# Mutating a helical minibinder against YabP

The target is YabP, a sporulation protein from Eubacteriales, or possibly one domain of it. The site spans two stretches of strand and their adjoining loops, offering hydrophobic side chains, accessible backbone and several charges.

Target sequence: MSEIPKGKNHTLMLDARGKLVLTGAEDVSGFNEETVSVLTSCGRLIIKGERLHIDKLNLESGDVSIDGRINAMQYIGNDNSKSRLSKLFK

Starting binder, 93 residues: SAATRRRRRKVRRFLLAIIENSKRIRQKYRRSPNRAARRDIADLIDEMEDLLAALDAAGNGLDTVRYFATAVEAAHQRFNGIRQRLREAADAQ

Computed backbone of the complex, before any changes:
């Protein structure tokens, strides 16, 4: 039995495009009212929208809730440079 | 340990993200009639930059990283509250 604690169980729940609750967050590397970037155990998730803000974040548990108007959610693949991610928020 | 160093890096990156977003909010609401909220966001930015410097100077012990994680989460809650006060003042106009 390979029970790996902390951060392995990534889930998303989107309610009425106004509240996104996610688990398994390993890192929140940036956010503003239009974009939130979250590293998850299943890849880096880019959330696009309007009036976005992080309502709750627990860095120990990996639980994140995001309010606003959610327009898109996209996992980007494991690529050759994590430093290029910072350019999404210029 | 490696796990602790990784946790420290996560805390630092989120703190940077809050600072950056707080500066955007300060600029967005720079003419808000809510003078107290405008002062509070500026003070919070200064406090978070001090917290970042303290984190960078601190050791790598688990208790130390937990302290900074708690402080960063508290700063984020303060940011959310100030942002809401600024939004409410703008909506009232």

Binder helix 1 mainly faces target E26 to E33, while helix 3 follows target R51 to E60. Nothing here is measured in a lab: both the structures and the effects of mutations are predictions. Each design is built on and compared with the reference, meaning the best design so far.

## R66->Y and H76->S

Binder R66 only grazes target E60, whereas H76 rests against target I54 and hydrogen-bonds to its backbone. With tyrosine and serine in their places, computed binding goes down sharply. No reliable pose emerges. Losing the histidine's contacts is the likelier cause, though the mutations are not tested separately.

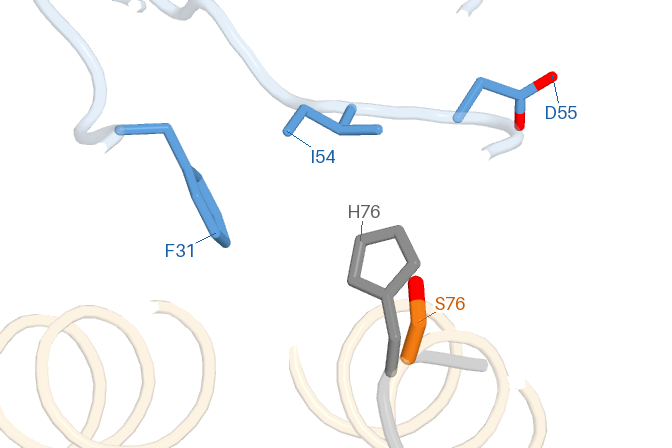
H76->S overlaid on the reference pose near target F31, I54 and D55, with the old side chain gray, the new one orange and target residues blue. In every panel, a dashed line is a polar contact in that particular model; some don't hold up in repeat predictions, and the text doesn't count them.

## E20->P and R83->K

Proline replaces binder E20, which has no stable target contact, and lysine replaces R83, which salt-bridges to target E33 and touches H53. The design ranks lower, and its pose is uncertain. Proline may disrupt helix 1, or lysine may fail to reproduce arginine's contacts.

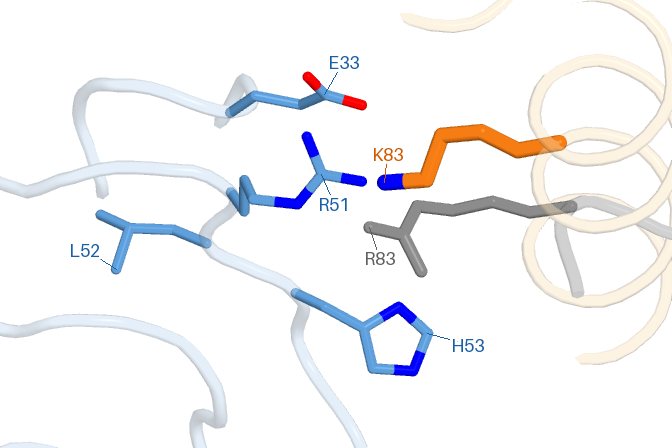
R83->K with target E33, R51, L52 and H53.

## N80->I

Binder N80 hydrogen-bonds to the backbone of target I54 and D55. Isoleucine here is predicted to impair binding severely, leaving no dependable model of the complex. Its side chain cannot form hydrogen bonds, so this single mutation suggests that the amide is an important anchor.

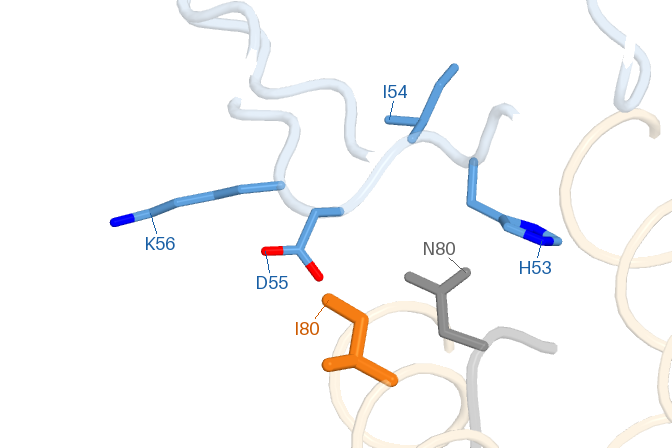
N80->I beside target H53 through K56.

## E20->D and E73->A

This pair shortens binder E20, which lacks a steady partner, and E73, which hydrogen-bonds to the backbone of target L59. It is predicted to be harmless, and the reference stays. Neither new residue holds a contact, but binder N21 now meets target N32 and binder F79 meets target F31, possibly compensating.

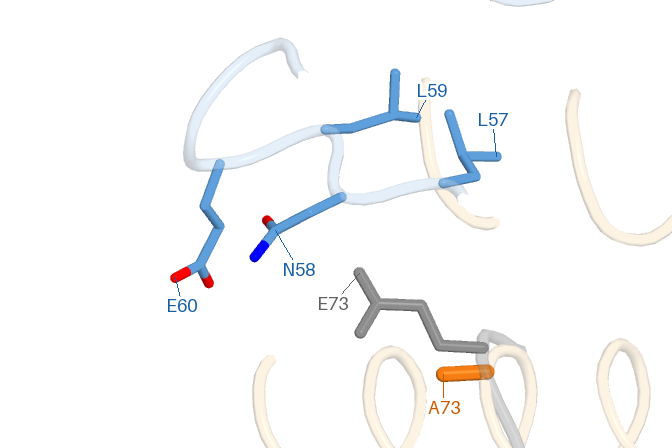
E73->A near target L57 through E60.

## E20->V

Binder E20, with no lasting hold on the target, becomes valine. Computed binding is essentially unchanged. Valine finds no partner either, suggesting that this position lies outside the working interface.

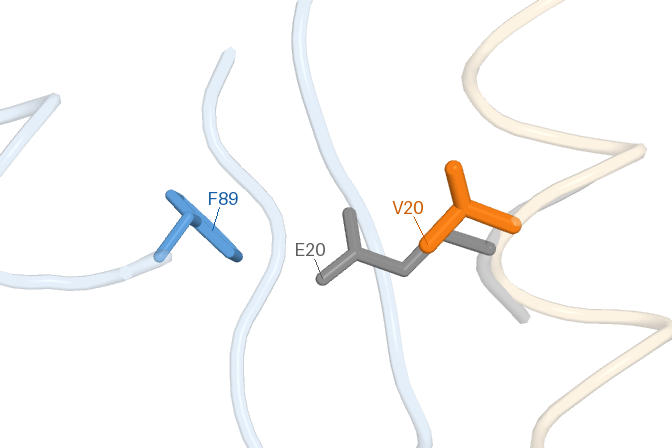
E20->V shown with target F89.

## N21->H and H76->G

Binder N21 lies against target F31, and binder H76 engages target I54. Changing them to histidine and glycine is predicted to be very harmful. The binder cannot be placed reliably. Glycine removes the side chain at 76 and may loosen helix 3, although the larger residue at 21 could contribute.

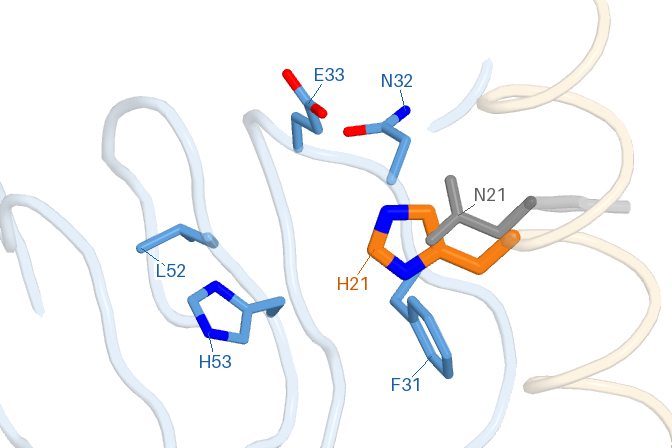
N21->H near target F31, N32, E33 and H53.

## H76->W and R87->W

Tryptophans replace binder H76, the partner of target I54, and binder R87, which just brushes target R51. This design ranks lower, with no trustworthy pose to inspect. The bulky ring may not fit where histidine does, but either mutation could be responsible.

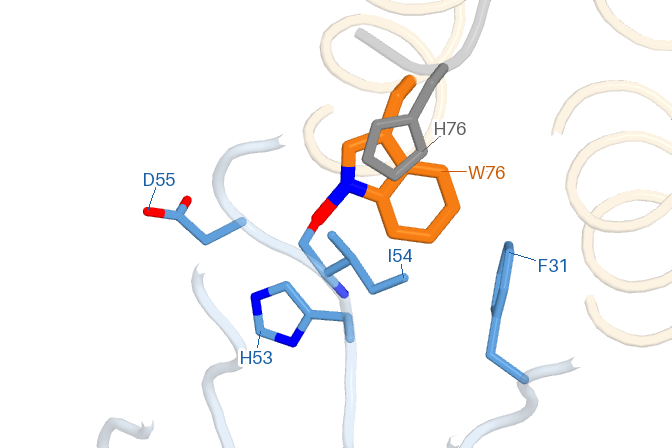
H76->W with target F31, H53, I54 and D55.

## R6->K and E73->R

Binder R6 makes no consistent contact, while E73 bonds to the backbone of target L59. Computed binding goes down with lysine and arginine there, and the docking becomes uncertain. Since alanine is tolerated at 73, arginine's bulk or charge is a better suspect than the missing hydrogen bond.

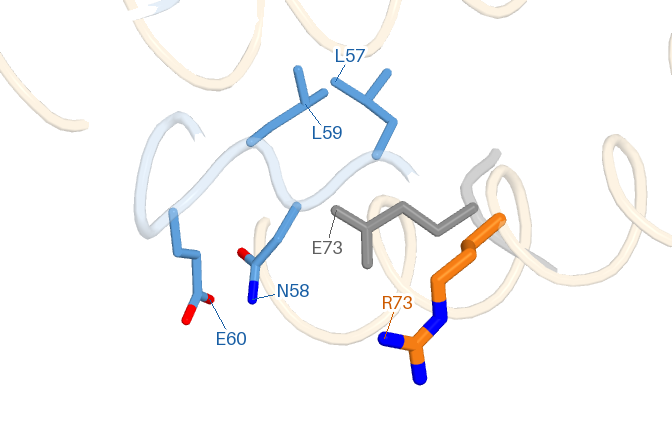
E73->R beside target L57 through E60.

## R13->W and F14->V

Binder R13 forms a salt bridge with target D27, and binder F14 sits among target V28, F31, L57 and L59. The tryptophan and valine version ranks far lower and yields no convincing pose. It gives up both a charge pair and a central aromatic ring, and either loss could matter.

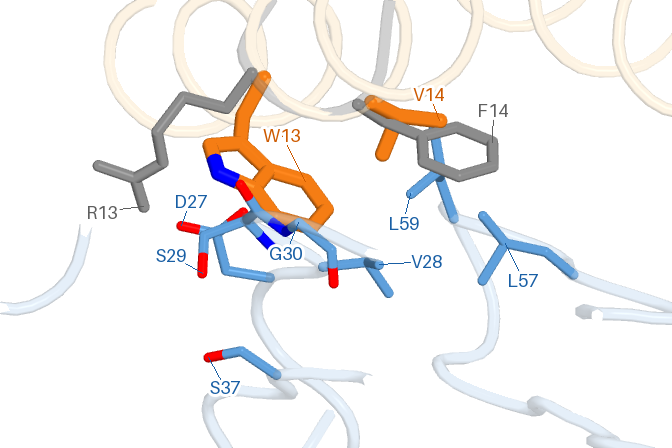
R13->W and F14->V overlaid on the reference pose, near target D27, V28, L57 and L59.

## I18->K and R83->K

Lysines replace binder I18, which touches target F31, and binder R83, which contacts target E33 and H53. The pair is expected to reduce affinity greatly, and the binding geometry is unresolved. A charge beside target F31 is plausibly costly, but R83->K is never tested alone, so its share is unknown.

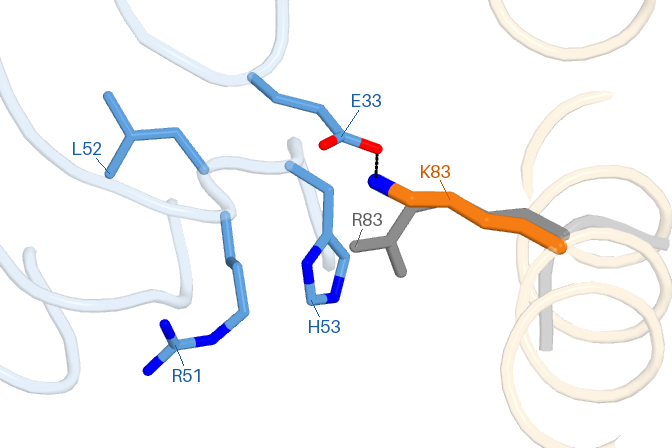
R83->K near target E33, R51, L52 and H53.

## A17->L

Binder A17, on helix 1, touches target F31. With leucine, computed binding goes up, and this design becomes the reference. L17 spreads across target V28, S29, G30 and F31, probably filling space that alanine leaves empty. Binder N21 also gains a hydrogen bond to the backbone of target F31, while binder I18 loses its packing there.

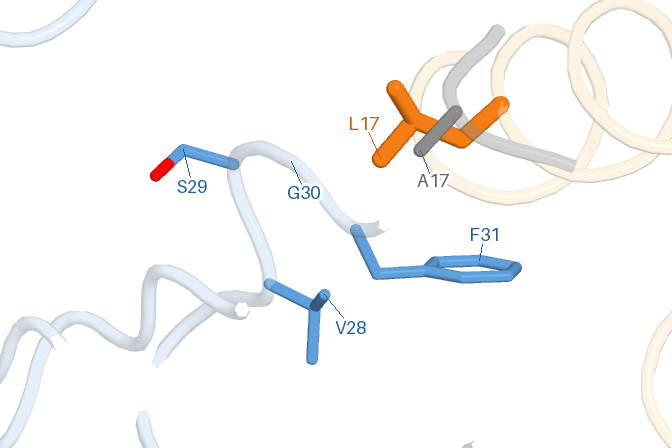
A17->L against target V28, S29, G30 and F31.

## L17->R

Binder L17, covering target V28 through F31, becomes arginine. The mutation is predicted to be strongly harmful. R17 still touches target S29, G30 and F31 and hydrogen-bonds to the S29 backbone, but it misses V28. That bond apparently cannot repay the cost of putting a charge in a hydrophobic spot.

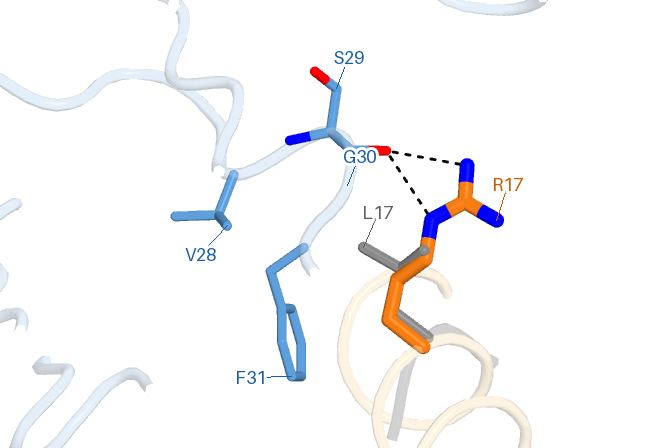
L17->R alongside target V28 through F31.

## L17->I and F79->Y

Isoleucine replaces binder L17 over target V28 through F31, and tyrosine replaces binder F79, which skims target F31. The design ranks lower, so leucine stays. I17 keeps the other contacts but loses target V28, and Y79 remains marginal. Reaching V28 may be what distinguishes leucine from alanine, arginine and isoleucine, though a tyrosine effect cannot be excluded.

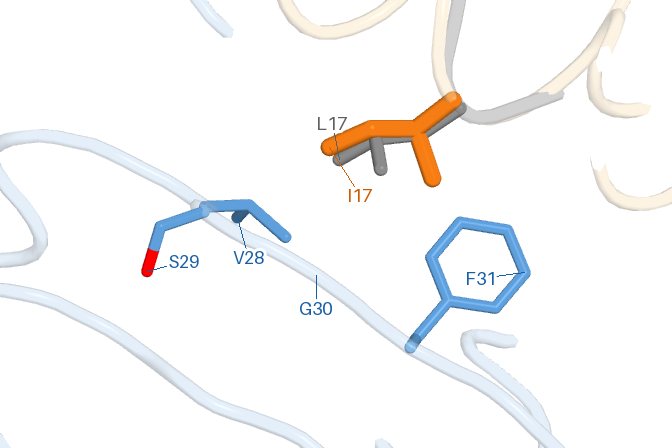
L17->I with target V28 through F31.

## V11->T and R87->Y

Binder V11 lightly touches target L59, and in this reference binder R87 lies against target R51, bringing two positive charges together. Threonine and tyrosine are predicted to improve binding, and both carry forward.

Y87 hydrogen-bonds to target E33 and rests against E33 and R51, while binder D91 gains a salt bridge to target R51. Binder T11 has no stable contact, and K10, F14 and L17 each lose some packing. Relief of the charge repulsion looks the likeliest explanation, although neither mutation is isolated.

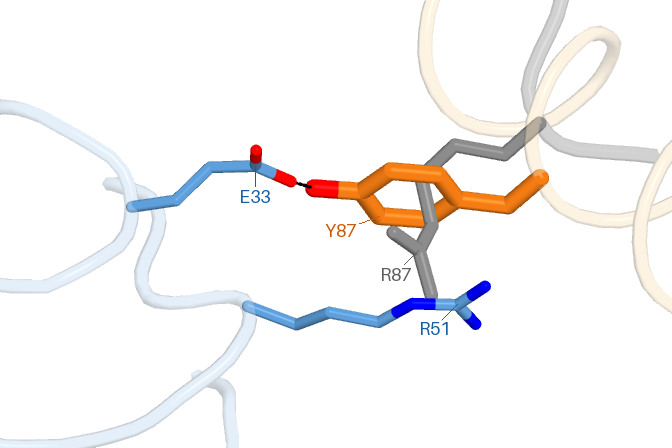
R87->Y with target E33 and R51.

## R7->L and I18->T

Binder R7 lies along target E60 and salt-bridges to it, while I18 now scarcely reaches target F31. With leucine and threonine, computed binding goes up substantially, making this the reference.

L7 contacts target L59 and E60, and T18 stays peripheral. Binder K10 moves its hydrogen bond from the backbone of target E26 to that of L59, binder T11 settles onto target L59, and binder F14 regains target V28. Enclosing L59 may be worth more than the lost salt bridge, but the gain belongs to the pair.

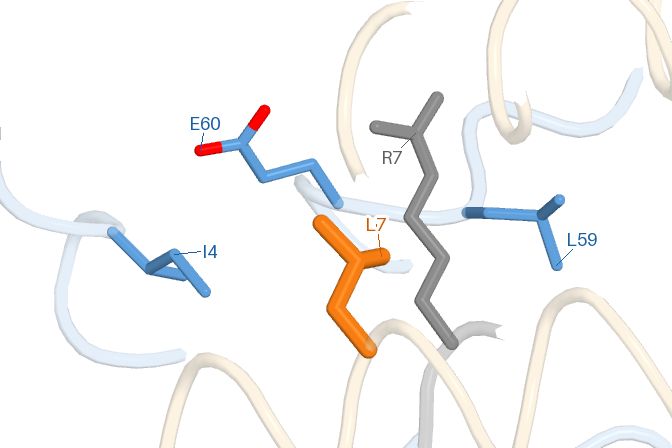
R7->L near target I4, L59 and E60.

## L7->H and K10->N

Binder L7 touches target L59 and E60, and binder K10 both contacts target L59 and bonds to its backbone. With histidine and asparagine the design ranks about the same, so the reference holds.

H7 keeps leucine's partners and adds target I4, while N10 bonds to the backbone of target E26 and touches D27. Binder E73, N80 and R83 give up some contacts, so gains and losses may cancel.

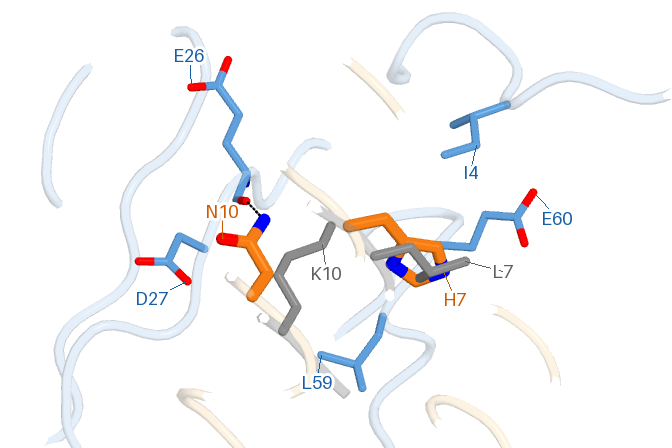
L7->H and K10->N with target I4, E26, D27, L59 and E60.

## L62->I

Binder L62, on helix 3, has no persistent target contact. Isoleucine is expected to leave affinity about where it is, and is not kept. It only grazes target I4, probably too little to matter.

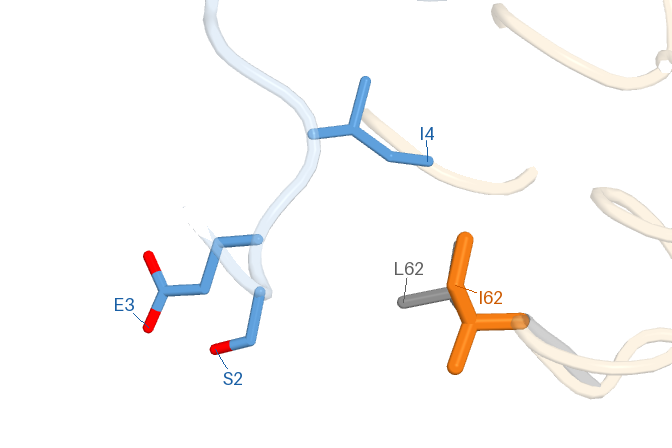
L62->I near target S2, E3 and I4.

## Combining R7->L, V11->T, A17->L, I18->T and R87->Y

The best design carries these five mutations. It ranks far higher than the start, and its interface is predicted with confidence.

Final sequence: SAATRRLRRKTRRFLLLTIENSKRIRQKYRRSPNRAARRDIADLIDEMEDLLAALDAAGNGLDTVRYFATAVEAAHQRFNGIRQRLYEAADAQ

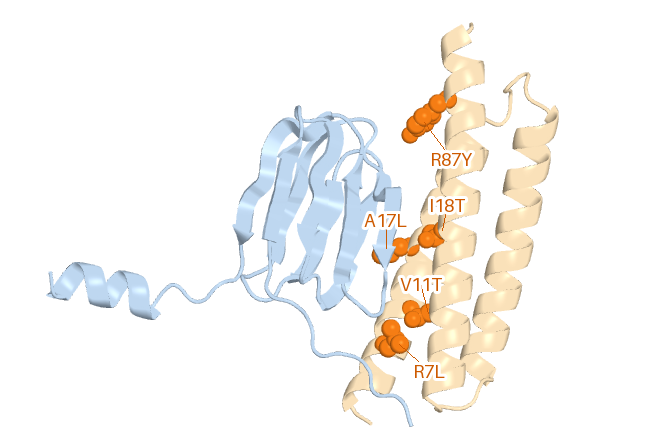
The final complex, with the target pale blue, the binder pale orange and side chains that differ from the start as orange spheres.

## What YabP wants from a binder

The predictions favor hydrophobic cover over target V28, F31, L57 and L59, centered on binder F14 and L17. Leucine at 7 extends that cover, and histidine serves there when paired with N10.

They also favor polar side chains that meet the backbone of target I54 and D55. Binder N80 has the clearest support, and every design replacing H76 ranks lower, though always with a second mutation. Around the rim, the preferred model pairs binder R13 with target D27, K28 with target E33 and D91 with target R51, and has tyrosine at 87.

The changes to avoid are arginine at 17, isoleucine at 80 and, on the weaker evidence of paired mutations, a smaller residue at 14, positive charge at 18, 73 or 87, lysine at 83 and proline within helix 1. Binder positions 20 and 62 otherwise tolerate the substitutions tried, with no predicted gain.